The starting design was a 64-residue minibinder set against an OsmC/Ohr family protein from candidate-phyla bacteria.

Target sequence: MTKKVEVEWKEDLRFFSKKGEYEIVMNSSKDEEVMKNNFSPMELLLVSLAGCTGMDVISILKKMRQDVKNFKVTVTGERADEHPKIYTRINIHYHFEGSGIEKDKVERAIELSYNKYCSVSAMLKKSSDMSYTYEIKSI

Starting binder sequence: GRREVRRVFRLAANAESDAEYDRLQMELITLMDEADFSKEAMLRVLDEVQRIYEANKAEREANQ

Structure prediction before any mutation:
Amino acid sequence: MTKKVEVEWKEDLRFFSKKGEYEIVMNSSKDEEVMKNNFSPMELLLVSLAGCTGMDVISILKKMRQDVKNFKVTVTGERADEHPKIYTRINIHYHFEGSGIEKDKVERAIELSYNKYCSVSAMLKKSSDMSYTYEIKSI
Amino acid sequence: GRREVRRVFRLAANAESDAEYDRLQMELITLMDEADFSKEAMLRVLDEVQRIYEANKAEREANQ
């Protein structure tokens, strides 16, 4: 069960990976204006984490009859000062919007993802202090 | 283990109120976690117990 991705160099520090008709582009630059519109490789790790745990949490909450209307996951990471500047602290923040969303069901879904199902969380926990927070907005 | 998962599944499926169902569903999740169910297996069990509960609830209401 081997998974393979290819990342091709385009120009300067611009790289891309294709899957079907879609592609992921990444870059690295000292120019902050360039980076406003580009993911860095390290940011893609945070995107992957957000997606992985987000998929766990929303699928579990759906089976727990929670009527989530809007859902967003925000991941922030702090990097070490010394090379290779790994993430040393990561927070996962879950934002839920809907009516009748129950705190205990949200917490259980997050705990299942965080402690058991999210492979990206399990990998990143080995090298960083991870935490999570959440908020529920009633509408 | 799996025997306790099946027992609580039946209790949840036959719950007589949404509050009772919710409590039993949470217990069922705990038992599946302890029995090391995969995410896919857990989601299948939750989907199945919910379908049965809703059908039993509808039948109780139709027979009142």

All structures and effects on binding were computed rather than measured.

The binder's second and third helices lay across a largely helical patch of the target. Binder Ile29, Met42 and Leu43 together covered a hydrophobic surface formed by target Ile60, Met64, Leu112 and Tyr117. The surrounding target residues were mostly basic, and salt bridges joined binder Asp22 to target Lys105, binder Asp33 and Asp36 to target Lys116, and binder Asp47 to target Lys63. Binder Lys39 paired with target Asp56. Each variant was made from, and compared with, the best design at that point, termed the parent sequence.

## Variant 1: M42F

M42F, in helix 3, was predicted to leave stability about the same and was not retained. Phenylalanine packed against target Ile60, Leu112 and Tyr117 as methionine had, while binder Ile29 lost contact with target Leu112.

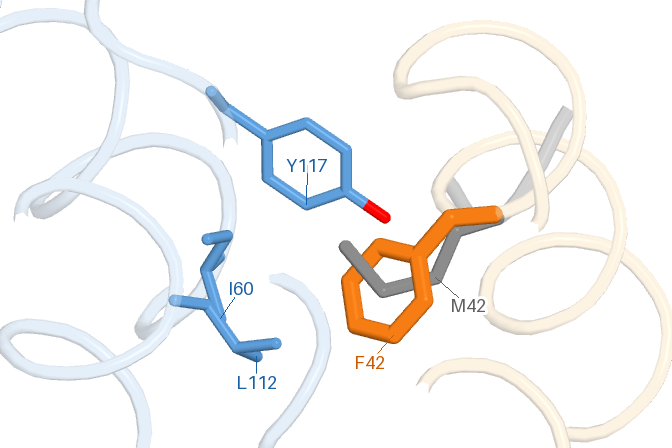
M42F beside target Ile60, Leu112 and Tyr117, with the old side chain in gray, the new one in orange and target residues in blue. Here and below, any dashes link polar atoms that lie close in one sampled model; the discussion ignores those that don't recur across predictions.

## Variant 2: S38T

The loop mutation S38T had no clear predicted effect and was set aside. Serine and threonine both only grazed target Tyr117, so the added methyl group apparently had little to engage.

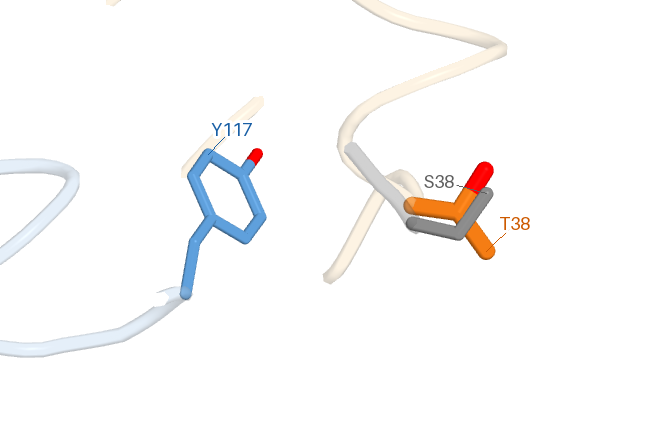
S38T with target Tyr117.

## Variant 3: Q25E

Predicted stability was essentially unchanged by Q25E in helix 2, and the parent sequence stood. Glutamine had rested against target Met64, whereas glutamate formed a salt bridge with target Lys105, perhaps an even trade.

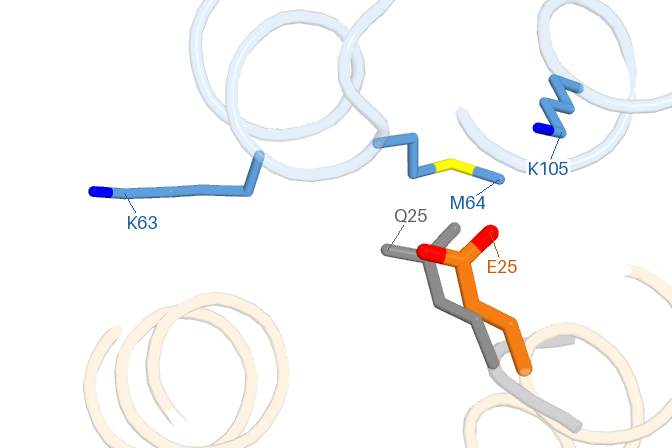
Q25E with target Lys63, Met64 and Lys105.

## Variant 4: I29E

I29E, in helix 2, was predicted to destabilize the complex severely and was discarded. Isoleucine had packed against target Met64, Arg108 and Leu112. The variant could not be placed reliably on the target, but the cost of burying a carboxylate beside methionine and leucine is a plausible explanation.

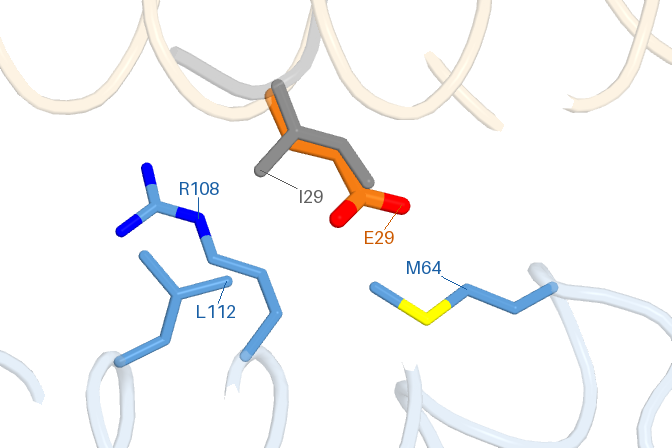
I29E with target Met64, Arg108 and Leu112.

## Variant 5: L46Q

In helix 3, L46Q was predicted to destabilize the complex and was not kept. Glutamine lay against target Lys63, which leucine had only brushed, but binder Met42 lost contact with target Leu112. A polar amide here may have disturbed the neighbouring hydrophobic packing.

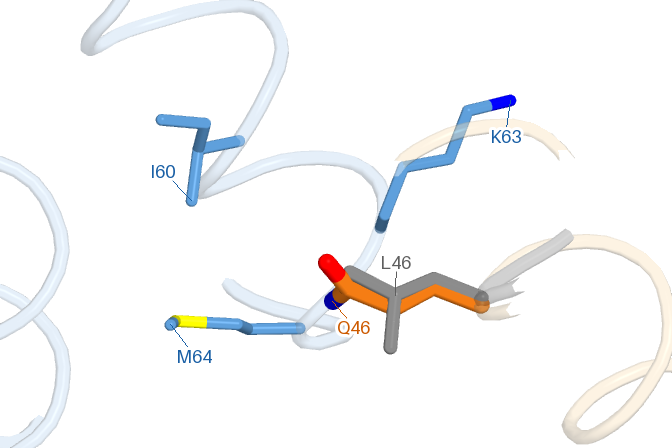
L46Q with target Ile60, Lys63 and Met64.

## Variant 6: Y21F

Y21F, which removed a hydroxyl group from helix 2, was predicted to stabilize the complex, and this variant became the parent sequence. Neither ring touched the target consistently, so direct contacts did not explain the gain. A new salt bridge between binder Asp47 and target Arg65 suggested an indirect effect.

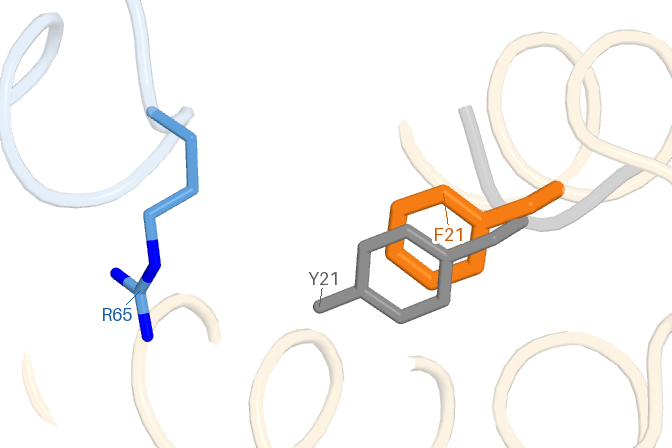
Y21F with target Arg65.

## Variant 7: T30N/Q50L

The pair T30N/Q50L was predicted to stabilize the complex, and both mutations were carried forward. In helix 2, Asn30 preserved threonine's hydrogen bond to target Arg108. In helix 3, Gln50 had packed against target Arg65, whereas Leu50 also reached target Lys63. The long aliphatic stems of these basic residues can accommodate a nonpolar partner.

Binder Asp18 and Phe21 also closed on target Arg65, the aspartate forming a salt bridge. Binder Met26, Ile29 and Asp33 lost packing against target Asp104, Leu112 and Lys116, respectively. The gain could not be assigned to either mutation alone.

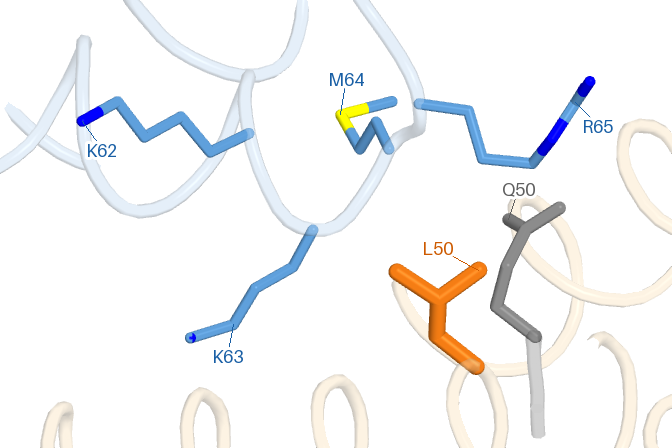
Q50L with target Lys62, Lys63, Met64 and Arg65.

## Variant 8: N30W

Destabilization was predicted for N30W, so asparagine stayed. Tryptophan gave up the hydrogen bond to target Arg108 and scarcely reached that residue, while binder Met26 lost contact with target Lys105. Because threonine and asparagine both made the bond, the position appeared to suit a small polar side chain.

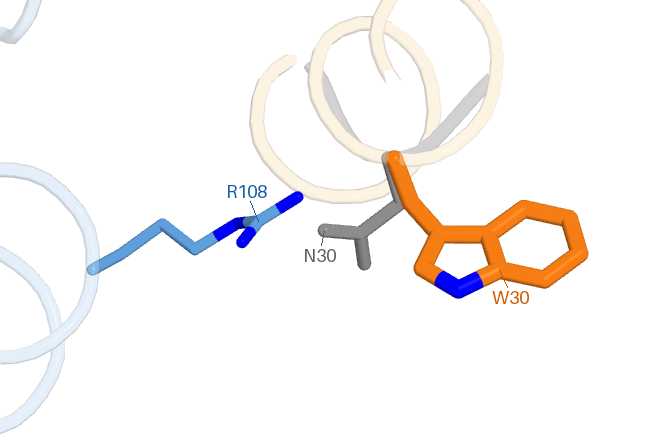
N30W with target Arg108.

## Variant 9: E54M

E54M, in helix 3, was predicted to be roughly neutral and was not adopted. Glutamate had formed a salt bridge with target Arg65, whereas methionine found no lasting partner. The bridge may have been dispensable because binder Asp18 and Asp22 paired with the same arginine.

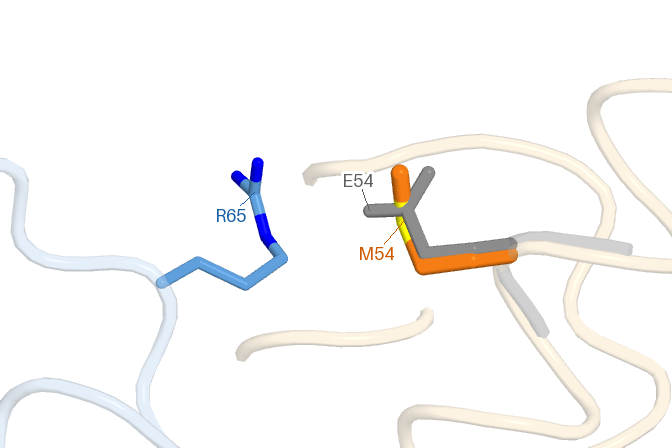
E54M with target Arg65.

## Variant 10: D22W

The helix 2 mutation D22W was predicted to destabilize the complex strongly and was rejected. Although close to the like-charged target Glu102, aspartate had formed salt bridges with target Arg65 and Lys105. Tryptophan replaced these with packing against target Met64 and Arg65, and binder Asp18 and Phe21 both lost hold of that arginine. Lost charge and added bulk probably both contributed.

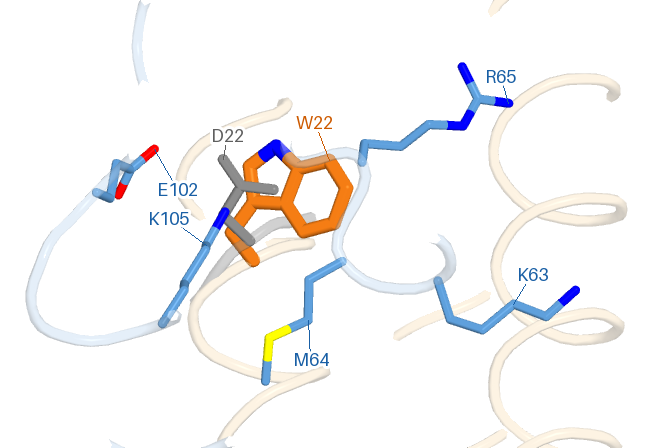
D22W with target Lys63, Met64, Arg65, Glu102 and Lys105.

## Variant 11: D33T

With D33T in helix 2, the complex was predicted to be destabilized, and the parent sequence was kept. Aspartate had formed salt bridges with target Arg108 and Lys116, a backbone hydrogen bond with that lysine, and a packing contact with target Leu112. Threonine offered only a hydrogen bond to the arginine, and binder Met26 lost contact with target Lys105. A neutral hydroxyl seemed a poor substitute for a carboxylate between two positive charges.

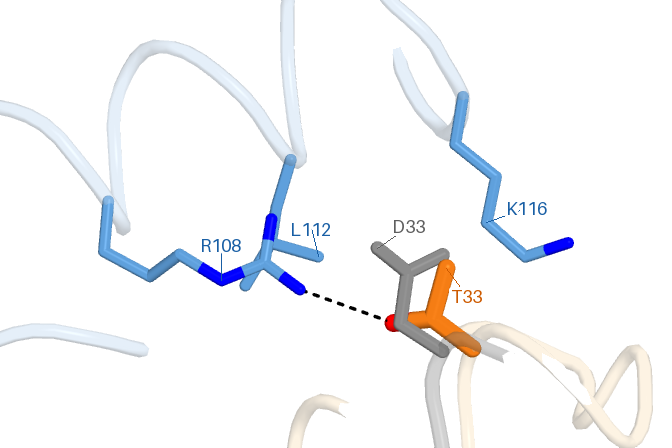
D33T with target Arg108, Leu112 and Lys116.

## Variant 12: M42F

Introduced into the parent sequence carrying Y21F/T30N/Q50L, M42F was predicted to stabilize the complex and was retained. Methionine in this background packed only against target Tyr117, whereas phenylalanine also reached target Ile60 and Leu112, although binder Leu43 lost contact with target Ser59. In the starting design, methionine had already touched all three residues, which may explain why the same mutation made no difference there.

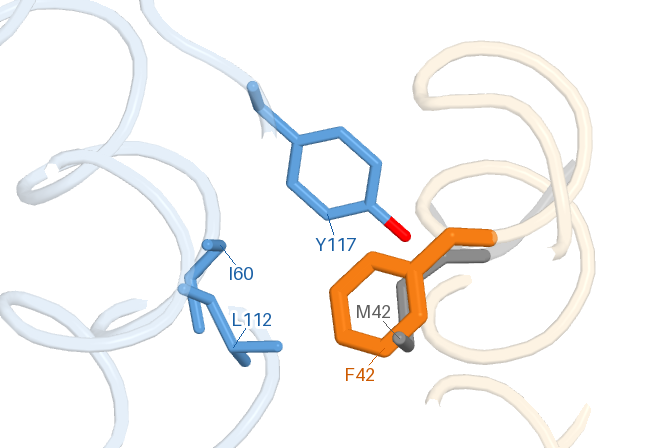
M42F with target Ile60, Leu112 and Tyr117.

## Variant 13: D33M/F37W

A large destabilization was predicted for D33M/F37W, and neither mutation was kept. Binder Met33 lay against target Leu112 and Lys116 but lacked aspartate's salt bridges to target Arg108 and Lys116. In the binder loop, Trp37 maintained phenylalanine's backbone hydrogen bond to target Tyr117. Loss of charge would fit the D33T result, but a penalty from the larger ring could not be excluded.

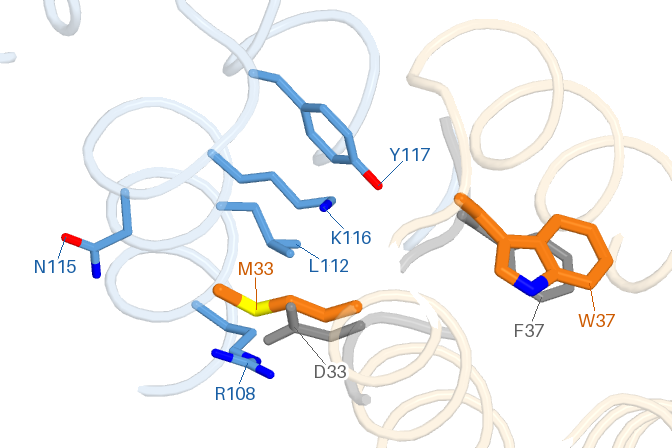
D33M/F37W with target Arg108, Leu112, Asn115, Lys116 and Tyr117.

## Variant 14: D22W

In the parent sequence containing Phe42, D22W was again predicted to destabilize the complex greatly and was discarded. Salt bridges to target Arg65 and Lys105 gave way to packing against target Met64 and Arg65, and binder Asp18 and Phe21 no longer packed against the arginine. Fuller hydrophobic contact elsewhere apparently did not compensate.

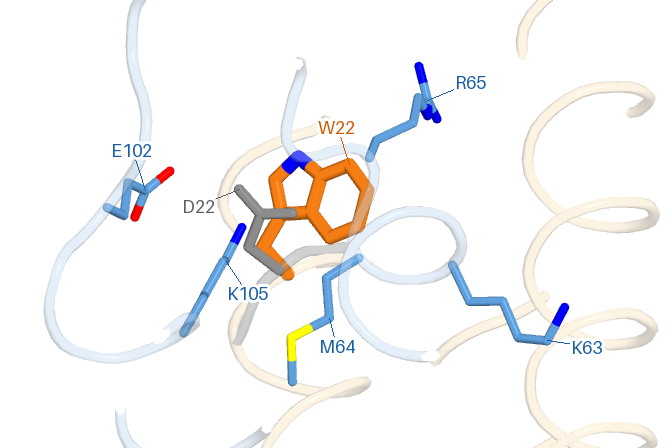
D22W with target Lys63, Met64, Arg65, Glu102 and Lys105.

## Variant 15: F42N

F42N was predicted to destabilize the complex sharply, so phenylalanine remained. Asparagine packed against and hydrogen-bonded to target Tyr117 but did not reach target Ile60 or Leu112. Binder Phe37 lost its backbone hydrogen bond to target Tyr117, while binder Asp33 gained one to target Lys116. The short polar side chain probably left the hydrophobic surface poorly covered.

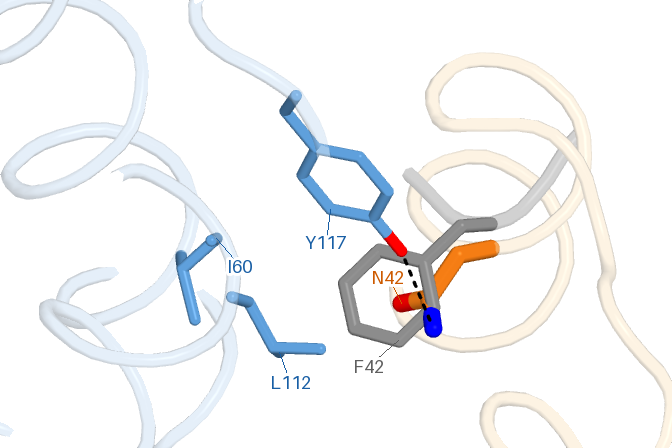
F42N with target Ile60, Leu112 and Tyr117.

## Variant 16: L50V

Little change in stability was predicted for L50V, which was not adopted. Valine kept leucine's contact with target Arg65 but not with target Lys63. The arginine also lost its packing with binder Asp18 and its salt bridge with binder Asp22, suggesting that these particular contacts were not essential.

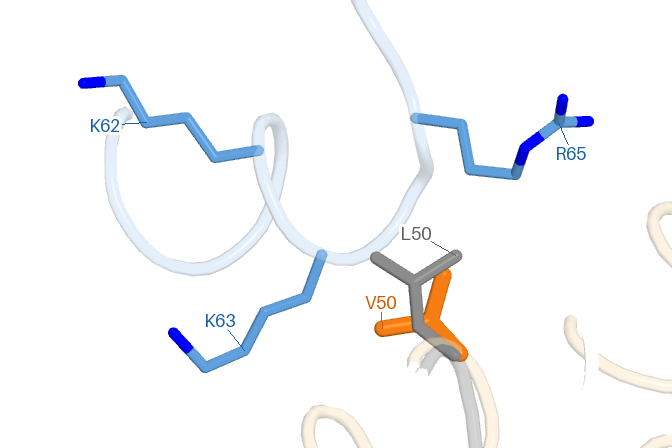
L50V with target Lys62, Lys63 and Arg65.

## Final design and interface preferences

The best design carried Y21F/T30N/M42F/Q50L. It was predicted to form a far more stable complex than the starting design, with a confidently modelled interface.

Final binder sequence: GRREVRRVFRLAANAESDAEFDRLQMELINLMDEADFSKEAFLRVLDEVLRIYEANKAEREANQ

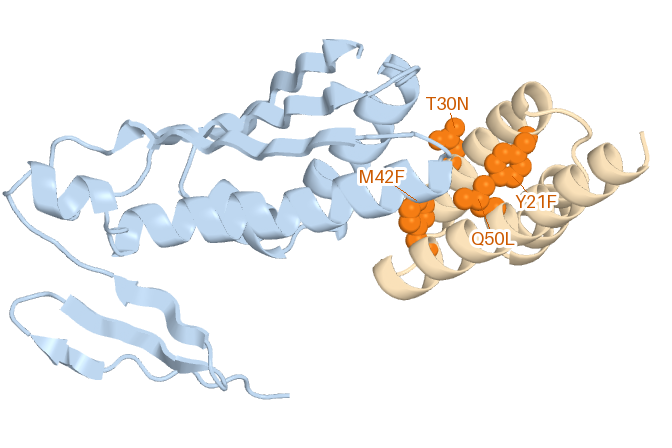
The final complex, with the target in pale blue, the binder in pale orange and side chains that differ from the start as orange spheres.

The predictions favored a hydrophobic centre flanked by acidic residues. At the centre, binder position 42 called for a large nonpolar side chain spanning target Ile60, Leu112 and Tyr117, best supplied by phenylalanine once the other mutations were present. Position 29 was suited by isoleucine against target Met64 and Arg108. On the flanks, aspartate was favored at binder position 22, facing target Arg65 and Lys105, and at position 33, between target Arg108 and Lys116.

A small hydrogen-bonding residue suited binder position 30, and phenylalanine was preferred to tyrosine at 21 for unclear reasons. Leucine and valine served about equally at 50, and positions 25, 38 and 54 each tolerated the one mutation tried. The predictions argued against glutamate at 29, polar amides at 42 or 46, tryptophan at 22 or 30, and giving up the negative charge at 22 or 33.